Redesigning an antibody against a TIGR01244 family phosphatase

The antibody covered a stretch of loops, a neighbouring helix and a strand edge on its target, a TIGR01244 family phosphatase from Paracoccaceae. Every structure and binding outcome here was computed, and none was measured in an assay.

Target sequence: MDCKKITPEISVAGQLRPQDVPQAHAMGFRSLICNRPDGEESNQPLFEDIERAAEISGMKAYDIPVSGGGVTEAHVKALAEIWDDLPKPVLLYCRSGARSATLVNAVLKAKRAG

Starting antibody Fv: VH: EVKLEESGGGLVQPGGSMKLSCAASGFNLSFFGIDWVRQSPEKGLEWVAEIKPEAEGYAIHYAESVKGRFTVSRDDSKSSVYLQMNSLRAEDTGIYYCSGDDFDYWGQGTLVTVSA VL: QVVLTQSPGIMSASPGEKVTITCSASSSVINMYWFQQKPGTSPKLWIYSYSFLMSGVPARFRGSGSGTSYSLTISRMEAEDAATYYCQQDDPTNVTFGGGTKLEIK

Co-folded model of the target and the binder:
């Protein structure tokens, strides 16, 4: 599974399949965040299937859907609100990882300014 | 297979009008903003306009160089975005691309030539 | 508006040489992207989030930088790397590209 590490506790990836979730746990991740809305492409894994695989592996999964129009302040607020309680290390994913990386970068910038 | 395909380019005189289309397939366009980006030898890549997805209220933005002359629109039921270009100038000459998902998706481009 | 200045505008490299292309921003950016474009084709997203390679991009490519100073590095030039490279930053309403760097093979 190809993950990109932003910080020691935060990584991003492209689309996960339910069968990738046990590998994420084995790599040390304790939570997953889906940033990809269901229904973008045919054959896209549903968040519900990822969430179910995460529960079986003993991980918490969250969805904070970010449409392909870009990361907004509402998305940043949503991630920030759960940040302190989010089990870490955390893996965020979308189609390619780019939306997830932008979201994390924006949250980290906001925390430094605050 | 994700695909964006531009069409509608060609030769037009200064002051003329032209409408470009961007057709999406292999994904649900309603989730995506689309940007128009043009390219010329003189200026390289130049952002032109964007239209946001439904989740962001279809918000529209234009580069200052085209504001008031160009209009972007979308029809998600036809999986298409459009760029209406009016009062065309020689400096509008270039290859026009549509692009989506943080500029990961690009069409092949359509050439617009504004020449007397 | 953030202005991106790329340097050099054009350069040549022999196979195996290290290549460095720079992108200077007029102010701090939230995100930095790099694109590769070959003649007759559309740009391809090459690097996102400053340093992350898109799937299928060879490991010899590296993105780096912070603040207002960024670079794309090729550890060992190959003939297929000859292309024009663009940096790009975005915010929700203000997208800008660098002027491009044309990289040629000697």

Numbering runs sequentially along each chain, and residues without a heavy-chain or light-chain label are the target's. At the start, which was our first running best, the heavy chain lay over the loops around Glu40, Gly68 and Arg95. The light chain covered the helix from Ala98 to Lys109 and the strand near Lys4.

1. The design with heavy-chain F31L and light-chain Y33E was predicted to bind far more weakly than the running best. The leucine still met Gly39 and Glu40 but lost the ring's contact with Pro37, and the glutamate gave up the tyrosine's hydrogen bond to Thr102. Heavy-chain Gly33 also lost its backbone bond to Gly68. Either edit could have been responsible.

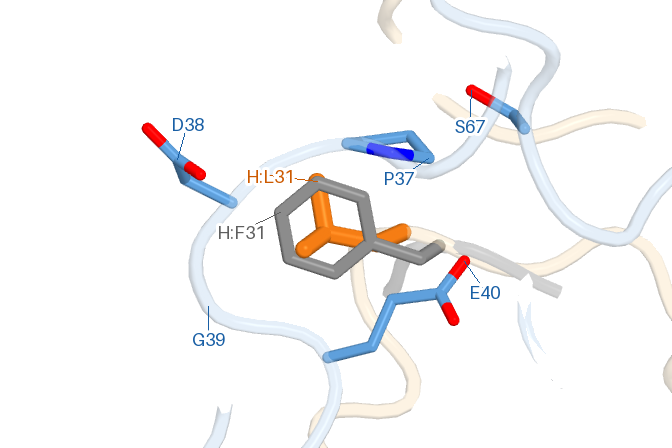
Heavy-chain F31L beside Pro37, Gly39 and Glu40, with the old side chain gray, the new one orange and target residues blue. Only one of the repeated predictions is pictured each time, with dashes for its possible hydrogen bonds; the text goes by what most predictions agree on, which may be fewer bonds.

2. For heavy-chain D104W with light-chain L53E, the predicted outcome was a large loss. The aspartate had formed a salt bridge with Arg95, while the leucine had only grazed Lys4. The variant could not be placed reliably, so its contacts were unknown, but replacing an arginine's acidic partner with a bulky neutral ring was a plausible cause.

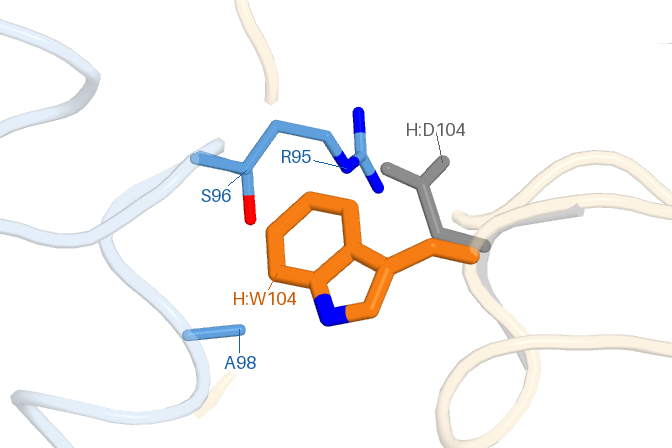
Heavy-chain D104W near Arg95, Ser96 and Ala98, with the variant laid onto the earlier design's pose.

3. With heavy-chain F31Y and Y105F and light-chain F52V, predicted binding weakened. Heavy-chain Tyr31 kept its packing and added a hydrogen bond to the Asp38 backbone. However, heavy-chain Phe105, lacking a hydroxyl, lost the bonds to Glu41 and Arg95. The small valine reached only Lys4, where the CDR-L2 phenylalanine had also covered Lys5, Ile6 and Val12.

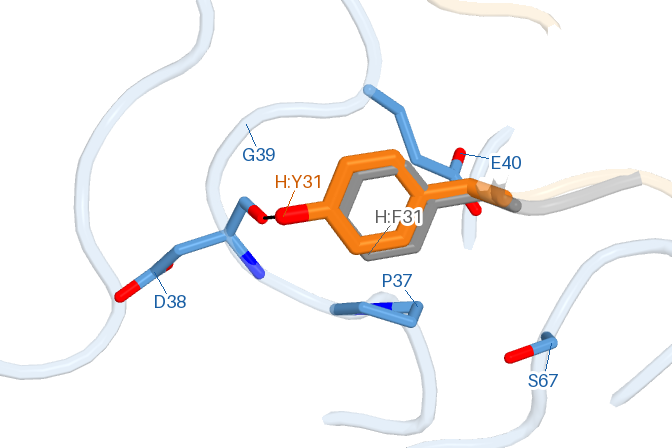
Heavy-chain F31Y beside Pro37, Asp38, Gly39 and Glu40.

4. Heavy-chain F32L with light-chain Y48G was probably a worse binder, going by the prediction. The phenylalanine had rested on Glu40 and Gly68, and the framework tyrosine on Gly97, Ala98 and Ala101. Neither replacement held a steady contact. Heavy-chain Phe27 picked up Glu40 and Glu41, apparently too little to make up for the missing rings.

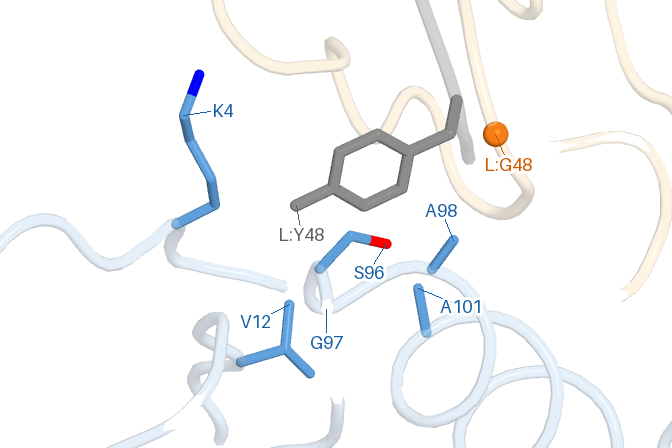
Light-chain Y48G opposite Gly97, Ala98 and Ala101.

5. For heavy-chain D104E with light-chain F52L, we expected binding on par with the running best, which stayed in place. The longer acid kept the Arg95 salt bridge and added a hydrogen bond to Ser96. The leucine retained only Lys4 on the strand, and heavy-chain Tyr105 lost its bond to Glu41. Gains and losses may have cancelled.

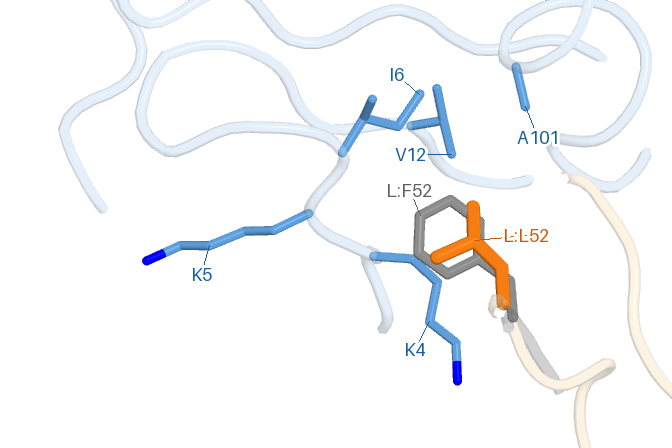
Light-chain F52L beside Lys4, Lys5, Ile6 and Val12.

6. The design with heavy-chain P53N and light-chain I30K was dropped, as it was predicted to bind worse. The proline had packed against Gly69, whereas the asparagine merely brushed Ser67. The isoleucine had leaned on Lys109, and the new lysine found no stable partner, perhaps because like charges repel.

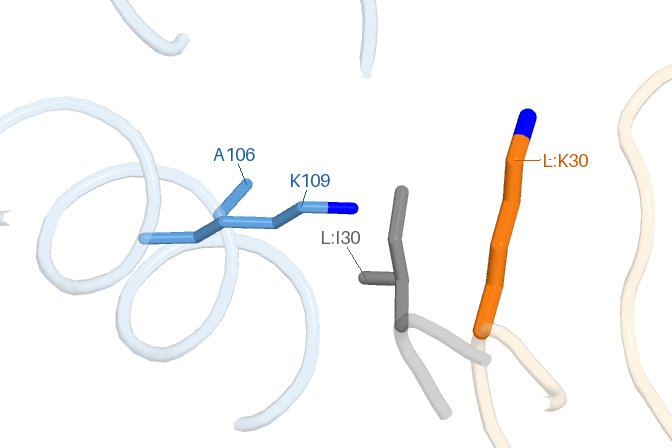
Light-chain I30K near Ala106 and Lys109.

7. The design with heavy-chain D102G and D104E and light-chain Y50N was a stronger predicted binder and became the running best. The glutamate again paired with Arg95 and bonded to Ser96, this time with light-chain Phe52 intact. The other two positions hardly touched the target before or after, though nearby light-chain Ile30 gained packing on Asn105. The contacts could not settle which edit deserved the credit.

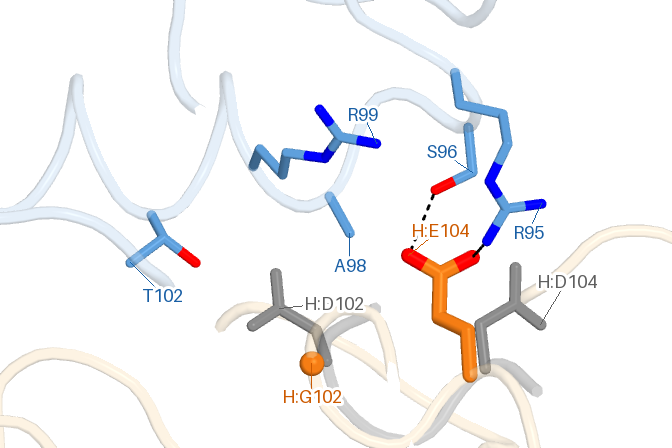
Heavy-chain D104E and D102G near Arg95, Ser96, Ala98 and Arg99.

8. For heavy-chain A55E with light-chain I30F, the predicted outcome against that running best was a gain, and both were carried forward. Where alanine had scarcely reached Ser67, the CDR-H2 glutamate hydrogen-bonded to Ser67 and His75. The phenylalanine touched only Lys109, where isoleucine had also met Asn105 and Ala106. Elsewhere, light-chain Asp91 gained a salt bridge to Lys109, and the backbone of light-chain Leu53 bonded to Lys4. The new polar links may have driven the gain.

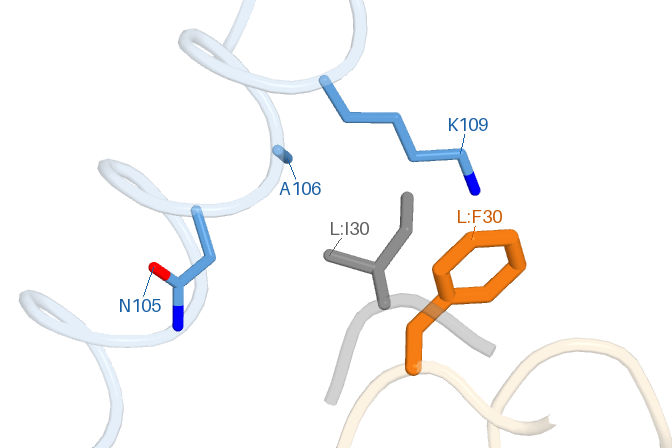
Light-chain I30F beside Asn105, Ala106 and Lys109.

9. With heavy-chain G26K and light-chain F30M, predicted binding held steady, and neither was kept. The lysine, like the glycine, only skimmed Glu41. The flexible methionine spread across Asn105, Ala106 and Lys109, while light-chain Asp91 lost its salt bridge. This spot on the helix seemed to accept several nonpolar shapes.

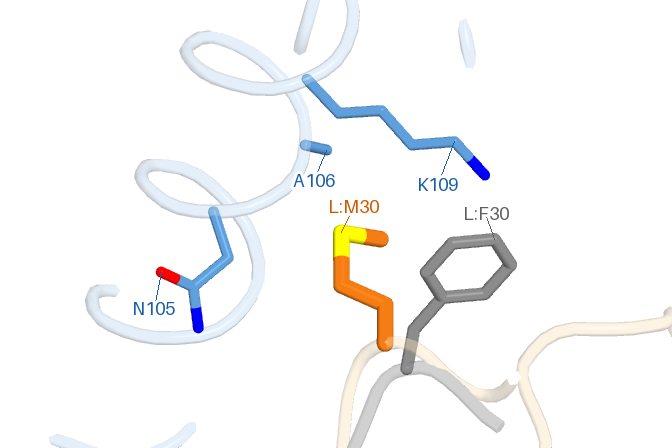
Light-chain F30M beside Asn105, Ala106 and Lys109.

10. Heavy-chain E55I with light-chain S49N and F52Y came out of the modelling as probably a worse binder. Isoleucine could not make the glutamate's hydrogen bonds to Ser67 and His75. The asparagine, closer to the helix than serine had been, packed against Ala101 and bonded to Thr102, but light-chain Tyr33 lost its own bond to that threonine. Light-chain Tyr52 kept Lys4 and Ile6 while letting go of Lys5 and Ala101.

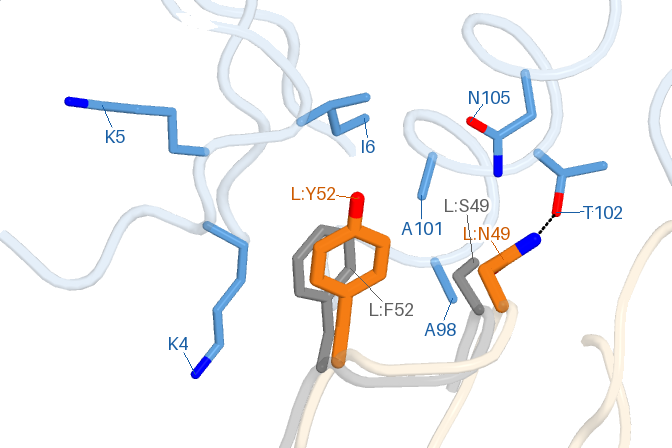
Light-chain F52Y and S49N near Lys4, Ile6, Ala101 and Thr102.

11. For heavy-chain F31Y with light-chain Y48M, we expected binding far weaker than the running best's. The new tyrosine again added a bond to the Asp38 backbone. The methionine held only Ala98, leaving Gly97 and Ala101, and light-chain Tyr33 lost Thr102. Such small target residues probably suited a flat ring better, although neither edit was tested alone.

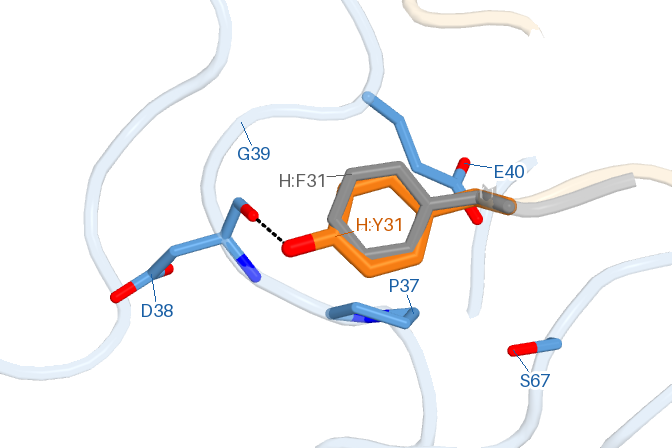
Heavy-chain F31Y near Pro37, Asp38 and Glu40.

12. The design with heavy-chain E104W and light-chain Y48I was set aside, with far worse predicted binding. It removed both the acid that held Arg95 and Ser96 and the ring that covered Gly97, Ala98 and Ala101. As with the earlier tryptophan at heavy-chain position 104, no dependable binding orientation emerged, so the new contacts could not be read.

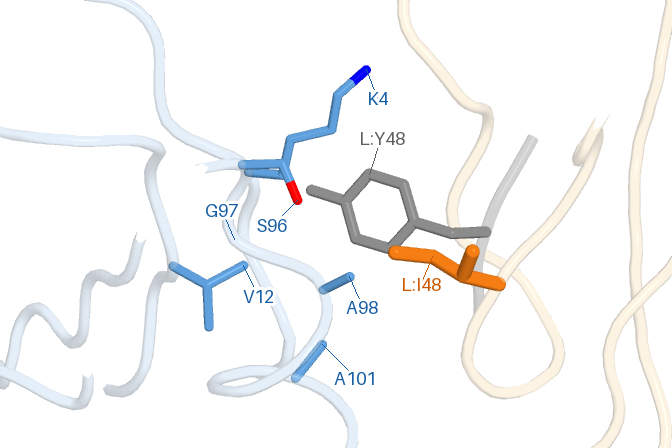
Light-chain Y48I near Gly97, Ala98 and Ala101.

13. The design with heavy-chain K52R and light-chain Y48W was a far weaker predicted binder. Arginine kept the lysine's hydrogen bond to the Gly69 backbone. Tryptophan held Gly97 and Ala98 and reached Lys4 and Val12, but lost Ala101, while light-chain Phe52 lost Lys5 and Ala101. The larger ring may have crowded its neighbour, so being aromatic was perhaps not enough.

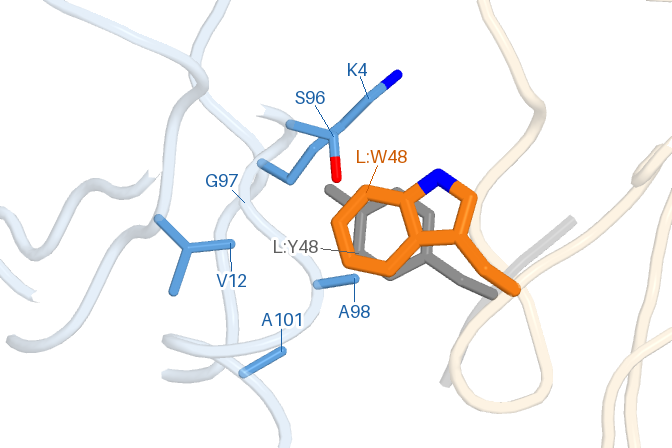
Light-chain Y48W among Lys4, Val12, Gly97 and Ala98.

14. For heavy-chain D101N with light-chain L53F, the computed outcome was a large loss. The CDR-H3 aspartate had formed salt bridges with Arg95 and Arg99, and the similarly sized but neutral asparagine made only glancing contact. That pointed to charge, although the phenylalanine also lost the backbone bond to Lys4, and heavy-chain Glu55 let go of His75.

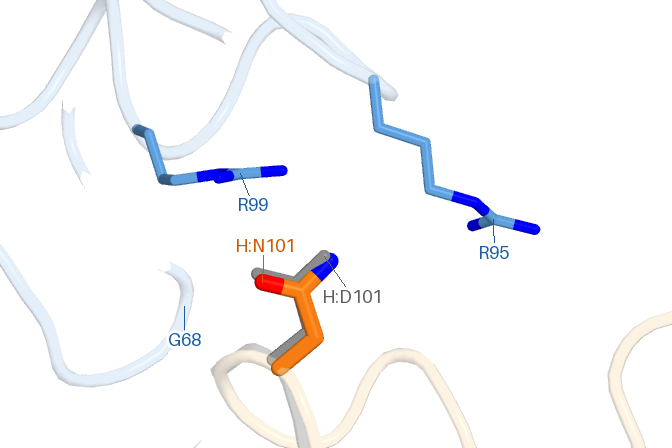
Heavy-chain D101N near Gly68, Arg95 and Arg99.

15. With heavy-chain E56Q and light-chain N31L, predicted binding improved, and both were kept. The glutamate had simply packed against Gly69 and Thr72. Glutamine, whose amide can donate hydrogen bonds, kept Thr72 and bonded to the backbones of Gly69 and Gly70. The leucine settled against Thr102 and Asn105, where asparagine had only brushed Asn105. Together these apparently outweighed losing the salt bridge from light-chain Asp91 to Lys109.

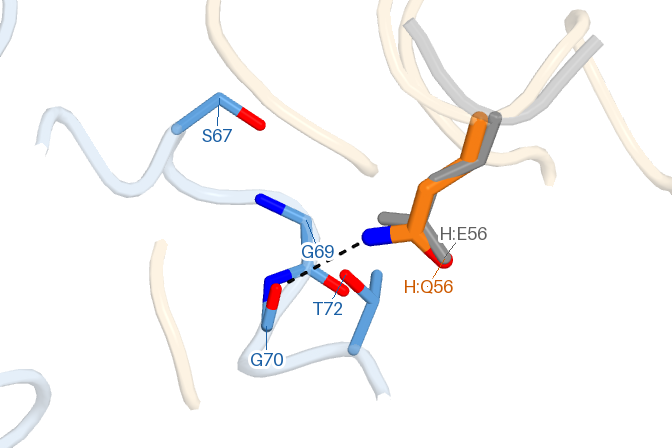
Heavy-chain E56Q beside Gly69, Gly70 and Thr72.

That design was the best overall, with a confidently modelled interface and far better predicted binding than the start. It carried heavy-chain A55E, E56Q, D102G and D104E, and light-chain I30F, N31L and Y50N.

Final antibody Fv: VH: EVKLEESGGGLVQPGGSMKLSCAASGFNLSFFGIDWVRQSPEKGLEWVAEIKPEEQGYAIHYAESVKGRFTVSRDDSKSSVYLQMNSLRAEDTGIYYCSGDGFEYWGQGTLVTVSA VL: QVVLTQSPGIMSASPGEKVTITCSASSSVFLMYWFQQKPGTSPKLWIYSNSFLMSGVPARFRGSGSGTSYSLTISRMEAEDAATYYCQQDDPTNVTFGGGTKLEIK

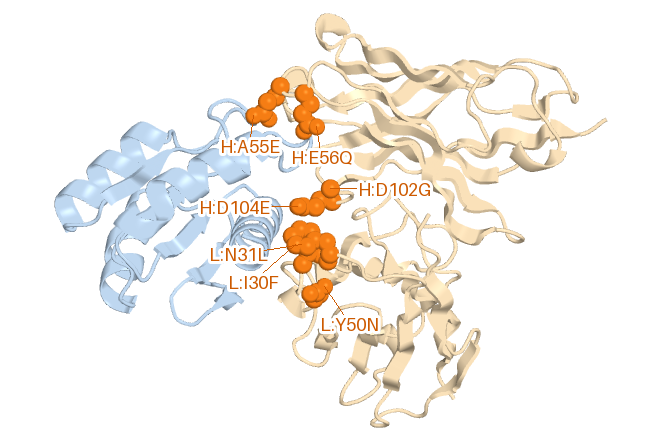
The final complex, with the target pale blue, the binder pale orange and side chains that differ from the start as orange spheres.

So what did this target want? Edits always came in groups, so the lessons for single positions are inferences. The predictions favored acids at heavy-chain 101 and 104, facing Arg95 and Arg99, with glutamate at 104 also reaching Ser96. Along the glycine-rich loop they favored hydrogen-bonding side chains: heavy-chain Glu55 for Ser67 and His75, and heavy-chain Gln56 for the exposed backbone.

They also favored keeping the rings: heavy-chain Phe31 and Phe32 around Glu40, heavy-chain Tyr105 at Arg95, light-chain Tyr33 at Thr102, light-chain Tyr48 over Gly97, Ala98 and Ala101, and light-chain Phe52 on the strand. Nonpolar side chains at light-chain 30 and 31 suited the helix. The predictions argued against neutralizing the arginines' partners, placing a lysine opposite Lys109, or replacing light-chain Tyr48 with anything tried, smaller or larger.